# Nanobody mutations against ribosomal protein bS20

The target is the bacterial small ribosomal subunit protein bS20.

Target sequence: MPNNKQAKKRVRQNEKRAAENKVTRTSMRTAMKKVLKAETAEEAEKALPMAMKRIDKAAKKNIIHDNTAARYKSRMSRTAAAK

Starting nanobody, numbered sequentially: EVQLVESGGGVVQPGGSLRLSCAASGFPIRDDSMHWVRQAPGKGPEWVSSIFYVNGLKLYADSVKGRFTISRDNSKNTLYLQMNSLRPEDTALYYCARTEPGQGDYYSANFLDLYSSQGTLVTVSS

In silico complex, binder last:
């Protein structure tokens, strides 16, 4: 069973990386949703820094493309400014 | 009539600095969140920076963070963008804008009065 032990290790590593990426993507989307759903300008402004941070983190980890991150940050800024 | 007039652009070498101004009239700048947007030749508009009216939060595109500083002077009704450590990729027409008031559509917010004037040209070249 030597191949099974190495294969199980590689599977566990891949599953860990996939789970971490899902958390990063979900955290980004949750932070962005908080800005979008804010009811006041003050609430939106409070939520913005975390949304920007999570978008940048997702881009740094190559979970989203840099162009996508730029578009998301522009939308977050415009949406919050409109409240 | 709302009017936004940009100025302060010019030709600089890489590593140089410029300070852009956006003189606003027709509304008190303190009442709105304000933005800088740039458009390089042949490209679409790119958001650069925002300053928010509630608590003065300042935000920057990743490409300019640490090099550019947005600010405003409410007594002069003027928005500023201090640009340091300029790079050739910063070459663009620079515009200021307000944000269109919120709508029922949670995804729609547009820059208001973007392109209301000609902008100010920044050229960074050797």
């Amino acid at each position: 069973m030597p191949n099974n032990k190495q294969a199980k290790k590689r599977v566990r590593q891949n599953e860990k990386r996939a789970a971490e990426n899902k958390v990063t993507r979900t955290s980004m989307r949750t932070a962005m949703k908080k800005v979008l759903k804010a009811e006041t300008a003050e609430e939106a402004e409070k939520a913005l820094p975390m949304a920007m941070k999570r978008i940048d983190k997702a881009a740094k980890k190559n979970i989203i493309h840099d162009n996508t991150a730029a578009r998301y940050k522009s939308r977050m800024s415009r949406t919050a400014a409109a409240k | 009539e709302v009017q936004l007039v940009e100025s302060g652009g010019g030709v600089v070498q890489p590593g140089g600095s410029l300070r852009l101004s956006c003189a606003a009239s027709g509304f008190p700048i303190r009442d709105d969140s304000m933005h800088w947007v740039r458009q390089a030749p042949g490209k679409g508009p790119e958001w650069v920076s925002s300053i928010f009216y509630v608590n003065g939060l300042k935000l920057y595109a990743d490409s300019v963070k640490g090099r550019f500083t947005i600010s405003r002077d409410n007594s002069k009704n003027t928005l500023y963008l201090q640009m340091n450590s300029l790079r050739p990729e910063d070459t663009a027409l620079y515009y200021c804008a307000r944000t269109e008031p919120g709508q029922g559509d949670y995804y729609s917010a547009n820059f208001l009065d973007l392109y209301s004037s000609q902008g100010t040209l920044v050229t960074v070249s050797s």

All structures and binding effects are computational predictions, not experimental measurements.

## Round 1: H35S and V54H

In the starting design, the current lead, H35 grazes target S77 and A81, and V54 rests against target A41 and E42. Together, H35S and V54H compromise predicted affinity and are dropped. No reliable pose emerges, so contacts cannot explain the loss.

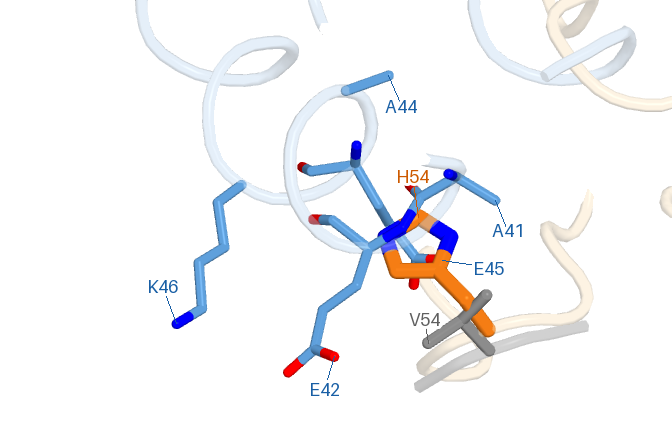
V54H overlaid on the earlier pose near target A41, E42 and E45, with the old side chain gray, the new one orange and target residues blue. Dashes in these pictures mark polar contacts in a single prediction; the description keeps to bonds found in a majority of the models.

## Round 2: Y53W and Y107W

Binder Y53 lies against target A41, while Y107 brushes target R75. Incorporating Y53W and Y107W is predicted to reduce affinity, and both tyrosines stay. The binding mode is uncertain, and neither larger ring can be blamed individually.

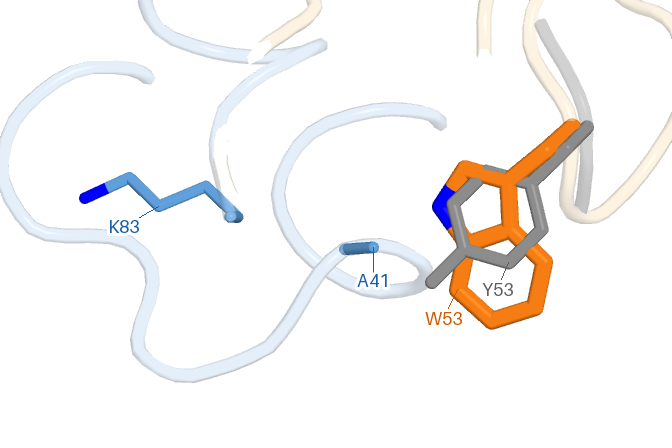
Y53W overlaid on the earlier pose near target A41 and K83.

## Round 3: L59R

Binder L59 sits against target L48 and M52. The L59R variant is expected to lose affinity, so leucine stays. No convincing complex forms in the model, perhaps because a charged side chain suits this hydrophobic patch poorly.

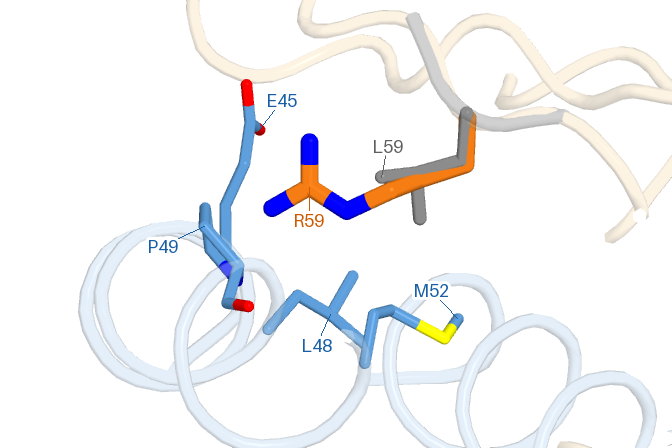
L59R overlaid on the earlier pose near target L48, P49 and M52.

## Round 4: F52Q and E100M

Binder F52 spans two target helices, touching E45, L48, S77, A80 and A81, while binder E100 skims target A82. Introducing F52Q and E100M gives weaker computed affinity, and neither is kept. The pose is unresolved; losing the aromatic ring is a plausible cause, but is not tested alone.

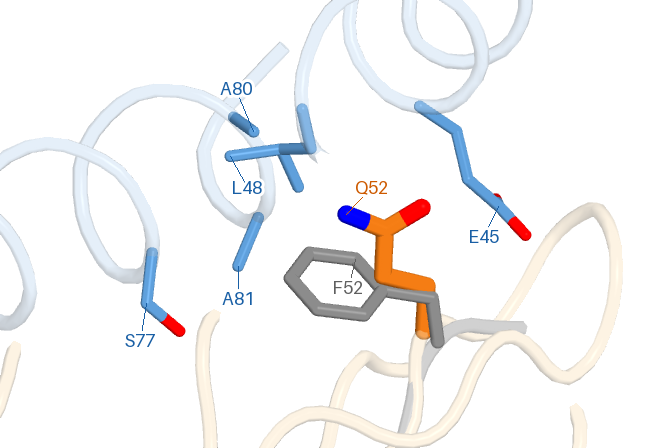
F52Q overlaid on the earlier pose near target E45, L48, S77 and A81.

## Round 5: Y53F and L57Y

Binder Y53 contacts target A41. Binder L57 lies against target E45 and P49 as well as L48, with a backbone hydrogen bond to E45. Incorporating Y53F and L57Y lowers predicted affinity, leaving the current lead unchanged. Without a dependable pose, contacts offer no explanation.

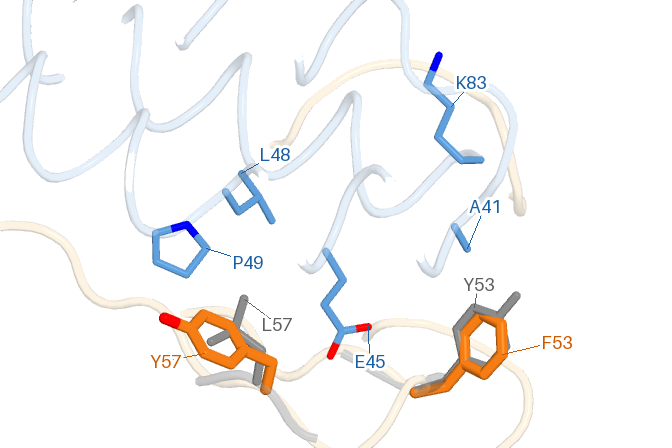
L57Y and Y53F overlaid on the earlier pose near target A41, E45, L48 and P49.

## Round 6: Y53N and Y106G

Binder Y53 rests on target A41, and Y106 only brushes target L36 and T79. The Y53N/Y106G variant shows a large predicted gain in affinity and becomes the current lead.

N53 just reaches target E45, while G106 makes a backbone hydrogen bond to target T79. Elsewhere, binder H35 gains a hydrogen bond to target S77, V54 meets target E45, and the G102 backbone bonds to that of target K83. Shedding bulky rings may let the loops settle more closely, though neither mutation can take sole credit.

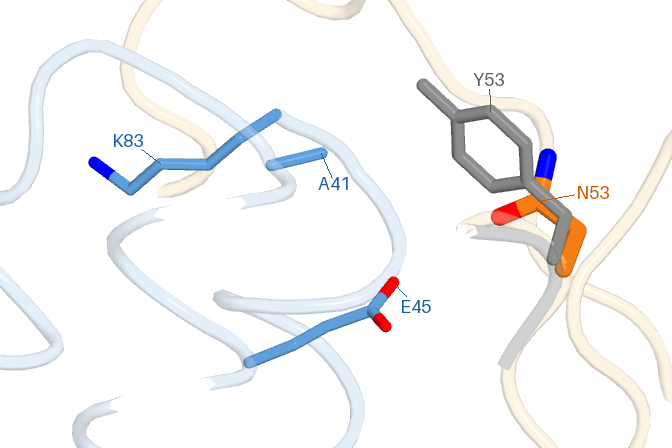
Y53N with target A41, E45 and K83.

## Round 7: F52W and G106E

Binder F52 nestles among target E45, L48, S77 and A81, and G106 bonds to target T79. Introduced together, F52W and G106E severely compromise predicted affinity and are discarded. No trustworthy pose results. Tryptophan may overfill its site, or glutamate may disturb a loop shape that glycine allows.

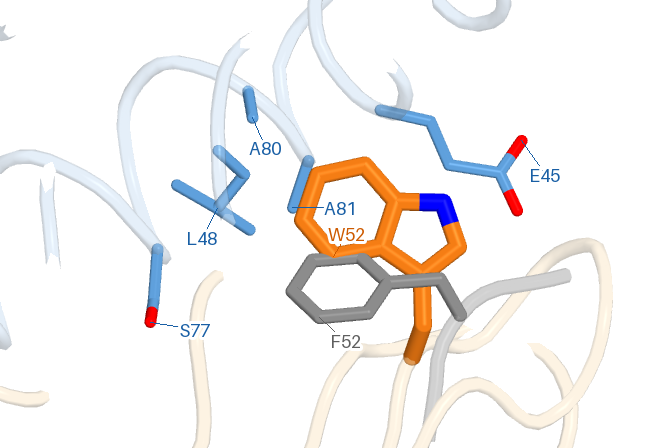
F52W with target E45, L48, S77 and A81.

## Round 8: P101E

Binder P101 lightly touches the target's last residues, A81, A82 and K83. Incorporating P101E is expected to reduce affinity, so proline stays.

E101 finds no stable contact and the pose shifts. Binder H35 loses its bond to target S77, while binder W47 and D62 lose packing against target M52 and D56, respectively. Proline probably matters by shaping the loop.

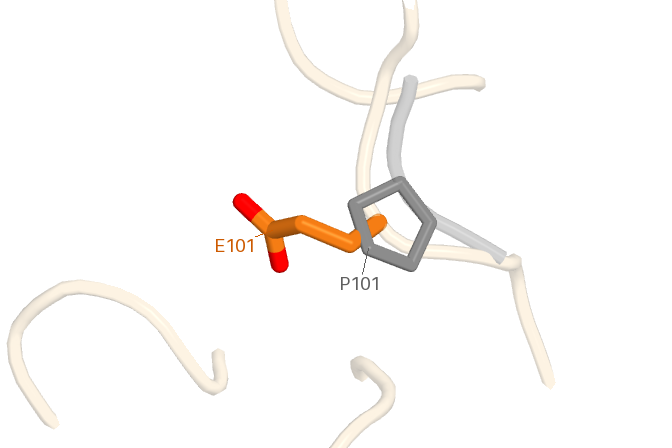
P101E, with the old binder overlaid on the new pose.

## Round 9: A109Q

Binder A109 lies against target R78 and makes a backbone hydrogen bond to it. The A109Q variant loses modelled affinity and is set aside.

Q109 keeps these contacts and reaches target A82, but the bonds from binder H35 to target S77 and binder D105 to target K83 disappear. Accommodating the longer side chain seems to cost more than its extra contact returns.

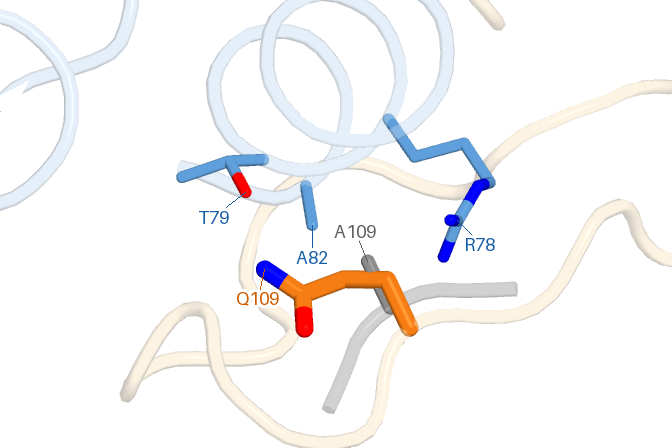
A109Q with target R78, T79 and A82.

## Round 10: N53P and G106P

Binder N53 grazes target E45, and G106 has its backbone bond to target T79. With N53P and G106P introduced, predicted affinity is far weaker, and the current lead stands.

P53 still grazes E45, but P106 touches T79 without bonding. The binder's H35 and D105 bonds go too, as does T99 packing against target A82. Proline lacks a backbone NH and restricts loop shape, which could matter at either position.

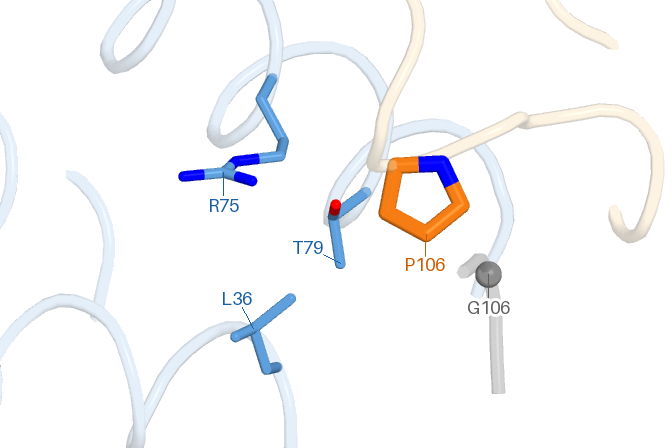
G106P near target L36, R75 and T79, with the old binder overlaid on the new pose.

## Round 11: F111W

Binder F111 leans on S74 and R78 in the target's last helix. Incorporating F111W reduces computed affinity, so phenylalanine stays.

W111 retains the R78 contact and adds a hydrogen bond to S74, but binder G106 loses its bond to target T79. The larger ring may displace the neighboring loop.

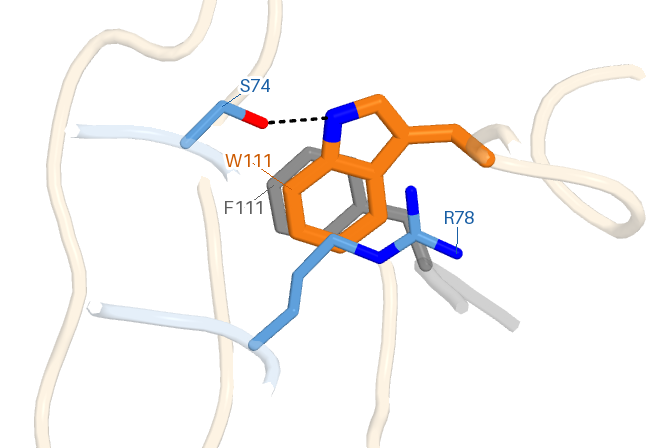
F111W with target S74 and R78.

## Round 12: Y107W

Binder Y107 has no persistent target contact in the current lead. The Y107W variant is predicted to lose affinity and is not kept.

W107 has no stable contact either. Binder K65 gains a salt bridge to target D56, but the bonds from binder H35 and D105 are lost, suggesting an indirect effect through loop shape.

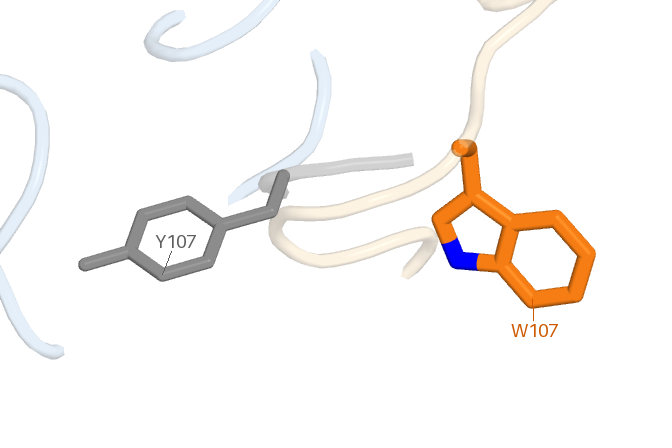
Y107W, with the old binder overlaid on the new pose.

## Round 13: L57V

Binder L57 presses against target E45 and P49. Introduced alone, L57V sharply weakens predicted affinity, so leucine stays.

V57 scarcely reaches E45. Binder N55 and D105 lose backbone bonds to target E45 and K83, respectively, and binder Q103 loses packing against target A82. Valine is also hydrophobic, but appears too short to support this part of the interface.

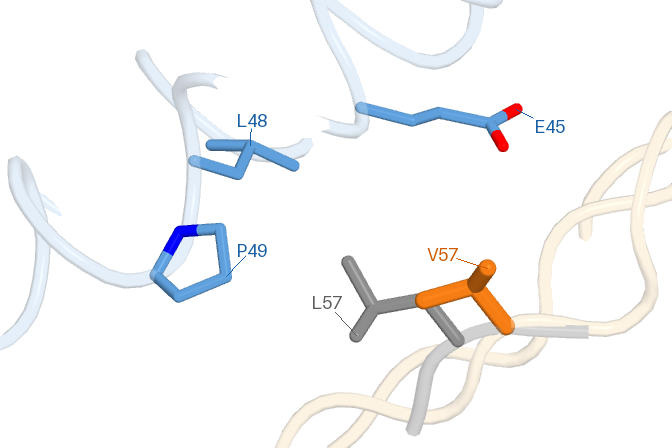
L57V with target E45, L48 and P49.

## Round 14: N55S

Binder N55 lies against target E45, with backbone and side-chain hydrogen bonds to it. Incorporating N55S boosts predicted affinity, and this variant becomes the current lead.

S55 keeps the bonding without the packing. A compact hydroxyl may suit the carboxylate better than an amide, although the contacts alone do not explain the gain.

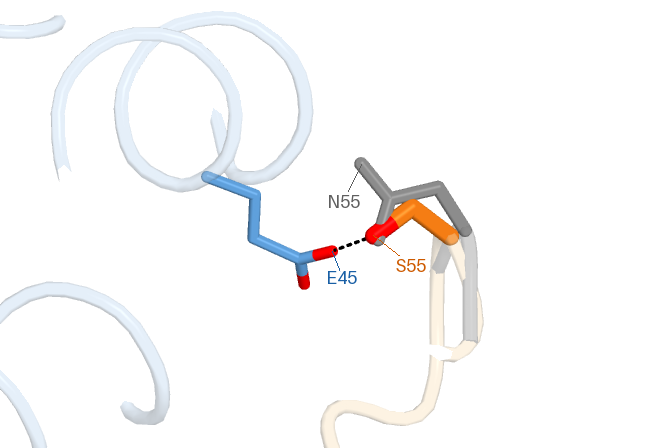
N55S with target E45.

## Round 15: S55T and Y107T

Binder S55 hydrogen-bonds to target E45, and Y107 now skims target L36 and R75. The S55T/Y107T variant is expected to gain affinity and takes over as the current lead.

T55 preserves the bonds and restores packing against E45, while T107 brushes target T79. The added methyl at 55, reduced bulk at 107, or both could be responsible.

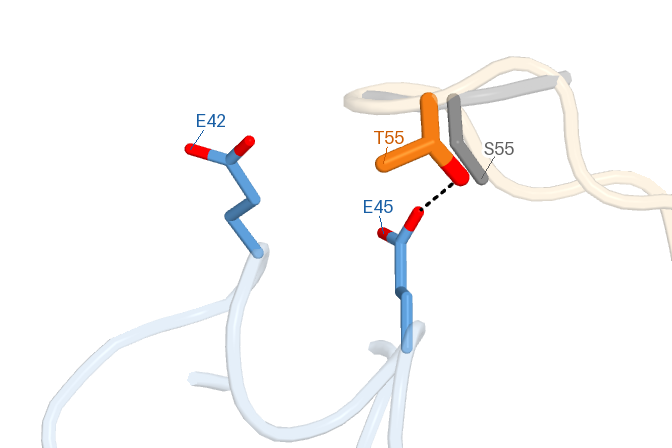
S55T with target E42 and E45.

## Round 16: Q103V and N110G

Binder Q103 rests on target A82, their backbones hydrogen-bonded, and N110 just reaches target R78. Introducing Q103V and N110G greatly compromises modelled affinity, and both are dropped.

V103 has no lasting target contact, while G110 still grazes R78. Binder H35 loses its bond to target S77, and binder V54 and L57 lose packing against target A41 and E45, respectively. Valine's branching or glycine's flexibility may unsettle the loop and the wider interface.

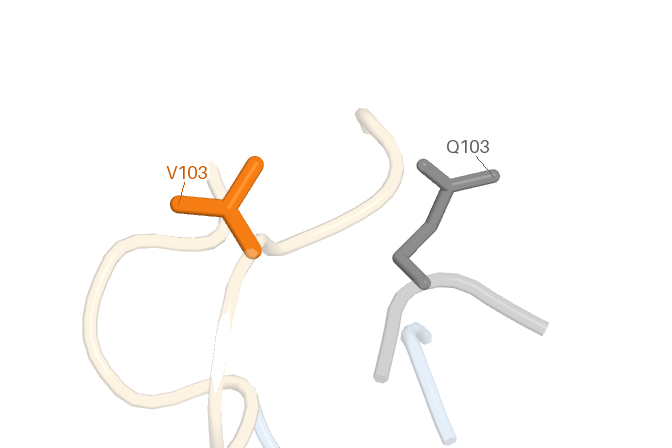
Q103V, with the old binder overlaid on the new pose.

## Y53N, N55T, Y106G and Y107T together

The best design comes from round 15 and carries these four mutations. Its predicted binding is far better than that of the start, and its interface is modelled with confidence.

Final sequence: EVQLVESGGGVVQPGGSLRLSCAASGFPIRDDSMHWVRQAPGKGPEWVSSIFNVTGLKLYADSVKGRFTISRDNSKNTLYLQMNSLRPEDTALYYCARTEPGQGDGTSANFLDLYSSQGTLVTVSS

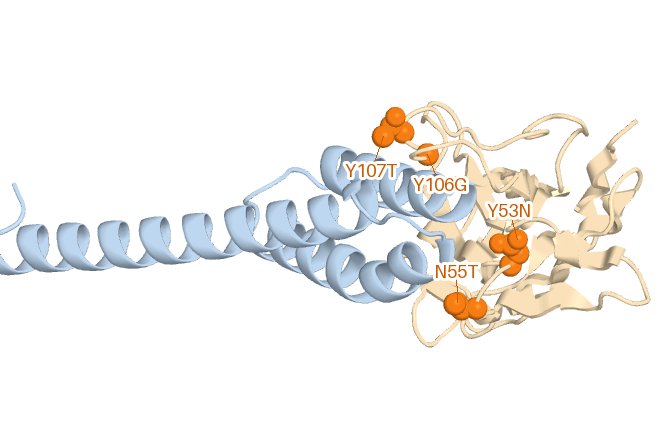
The final complex, with the target pale blue, the binder pale orange and side chains that differ from the start as orange spheres.

## What bS20 wants from a binder

The predictions favor a hydrophobic center across the target's helices. Binder F52 bridges target L48 and A81, binder L57 and L59 cover the target's L48, P49 and M52 patch, and W47 reaches from target M52 to S77. Position 57 appears to need leucine's reach, and 59 prefers leucine to arginine.

Around this center, they favor a small hydroxyl side chain at binder 55 for target E45, and hydrogen bonds from binder H35 and S50 to target S77. The H35 bond disappears in several variants predicted to be weaker.

The long binder loop holds the target's end largely through backbone bonds, from binder G102, Q103 and D105 to target A82 and K83, while binder A109 and F111 meet target R78. The predictions favor proline at 101 and smaller residues in place of tyrosine at 53, 106 and 107, namely asparagine, glycine and threonine, though these three come only from paired mutations. They disfavor added bulk at 107, 109 or 111, and the proline pair at 53 and 106, even where a new local contact forms.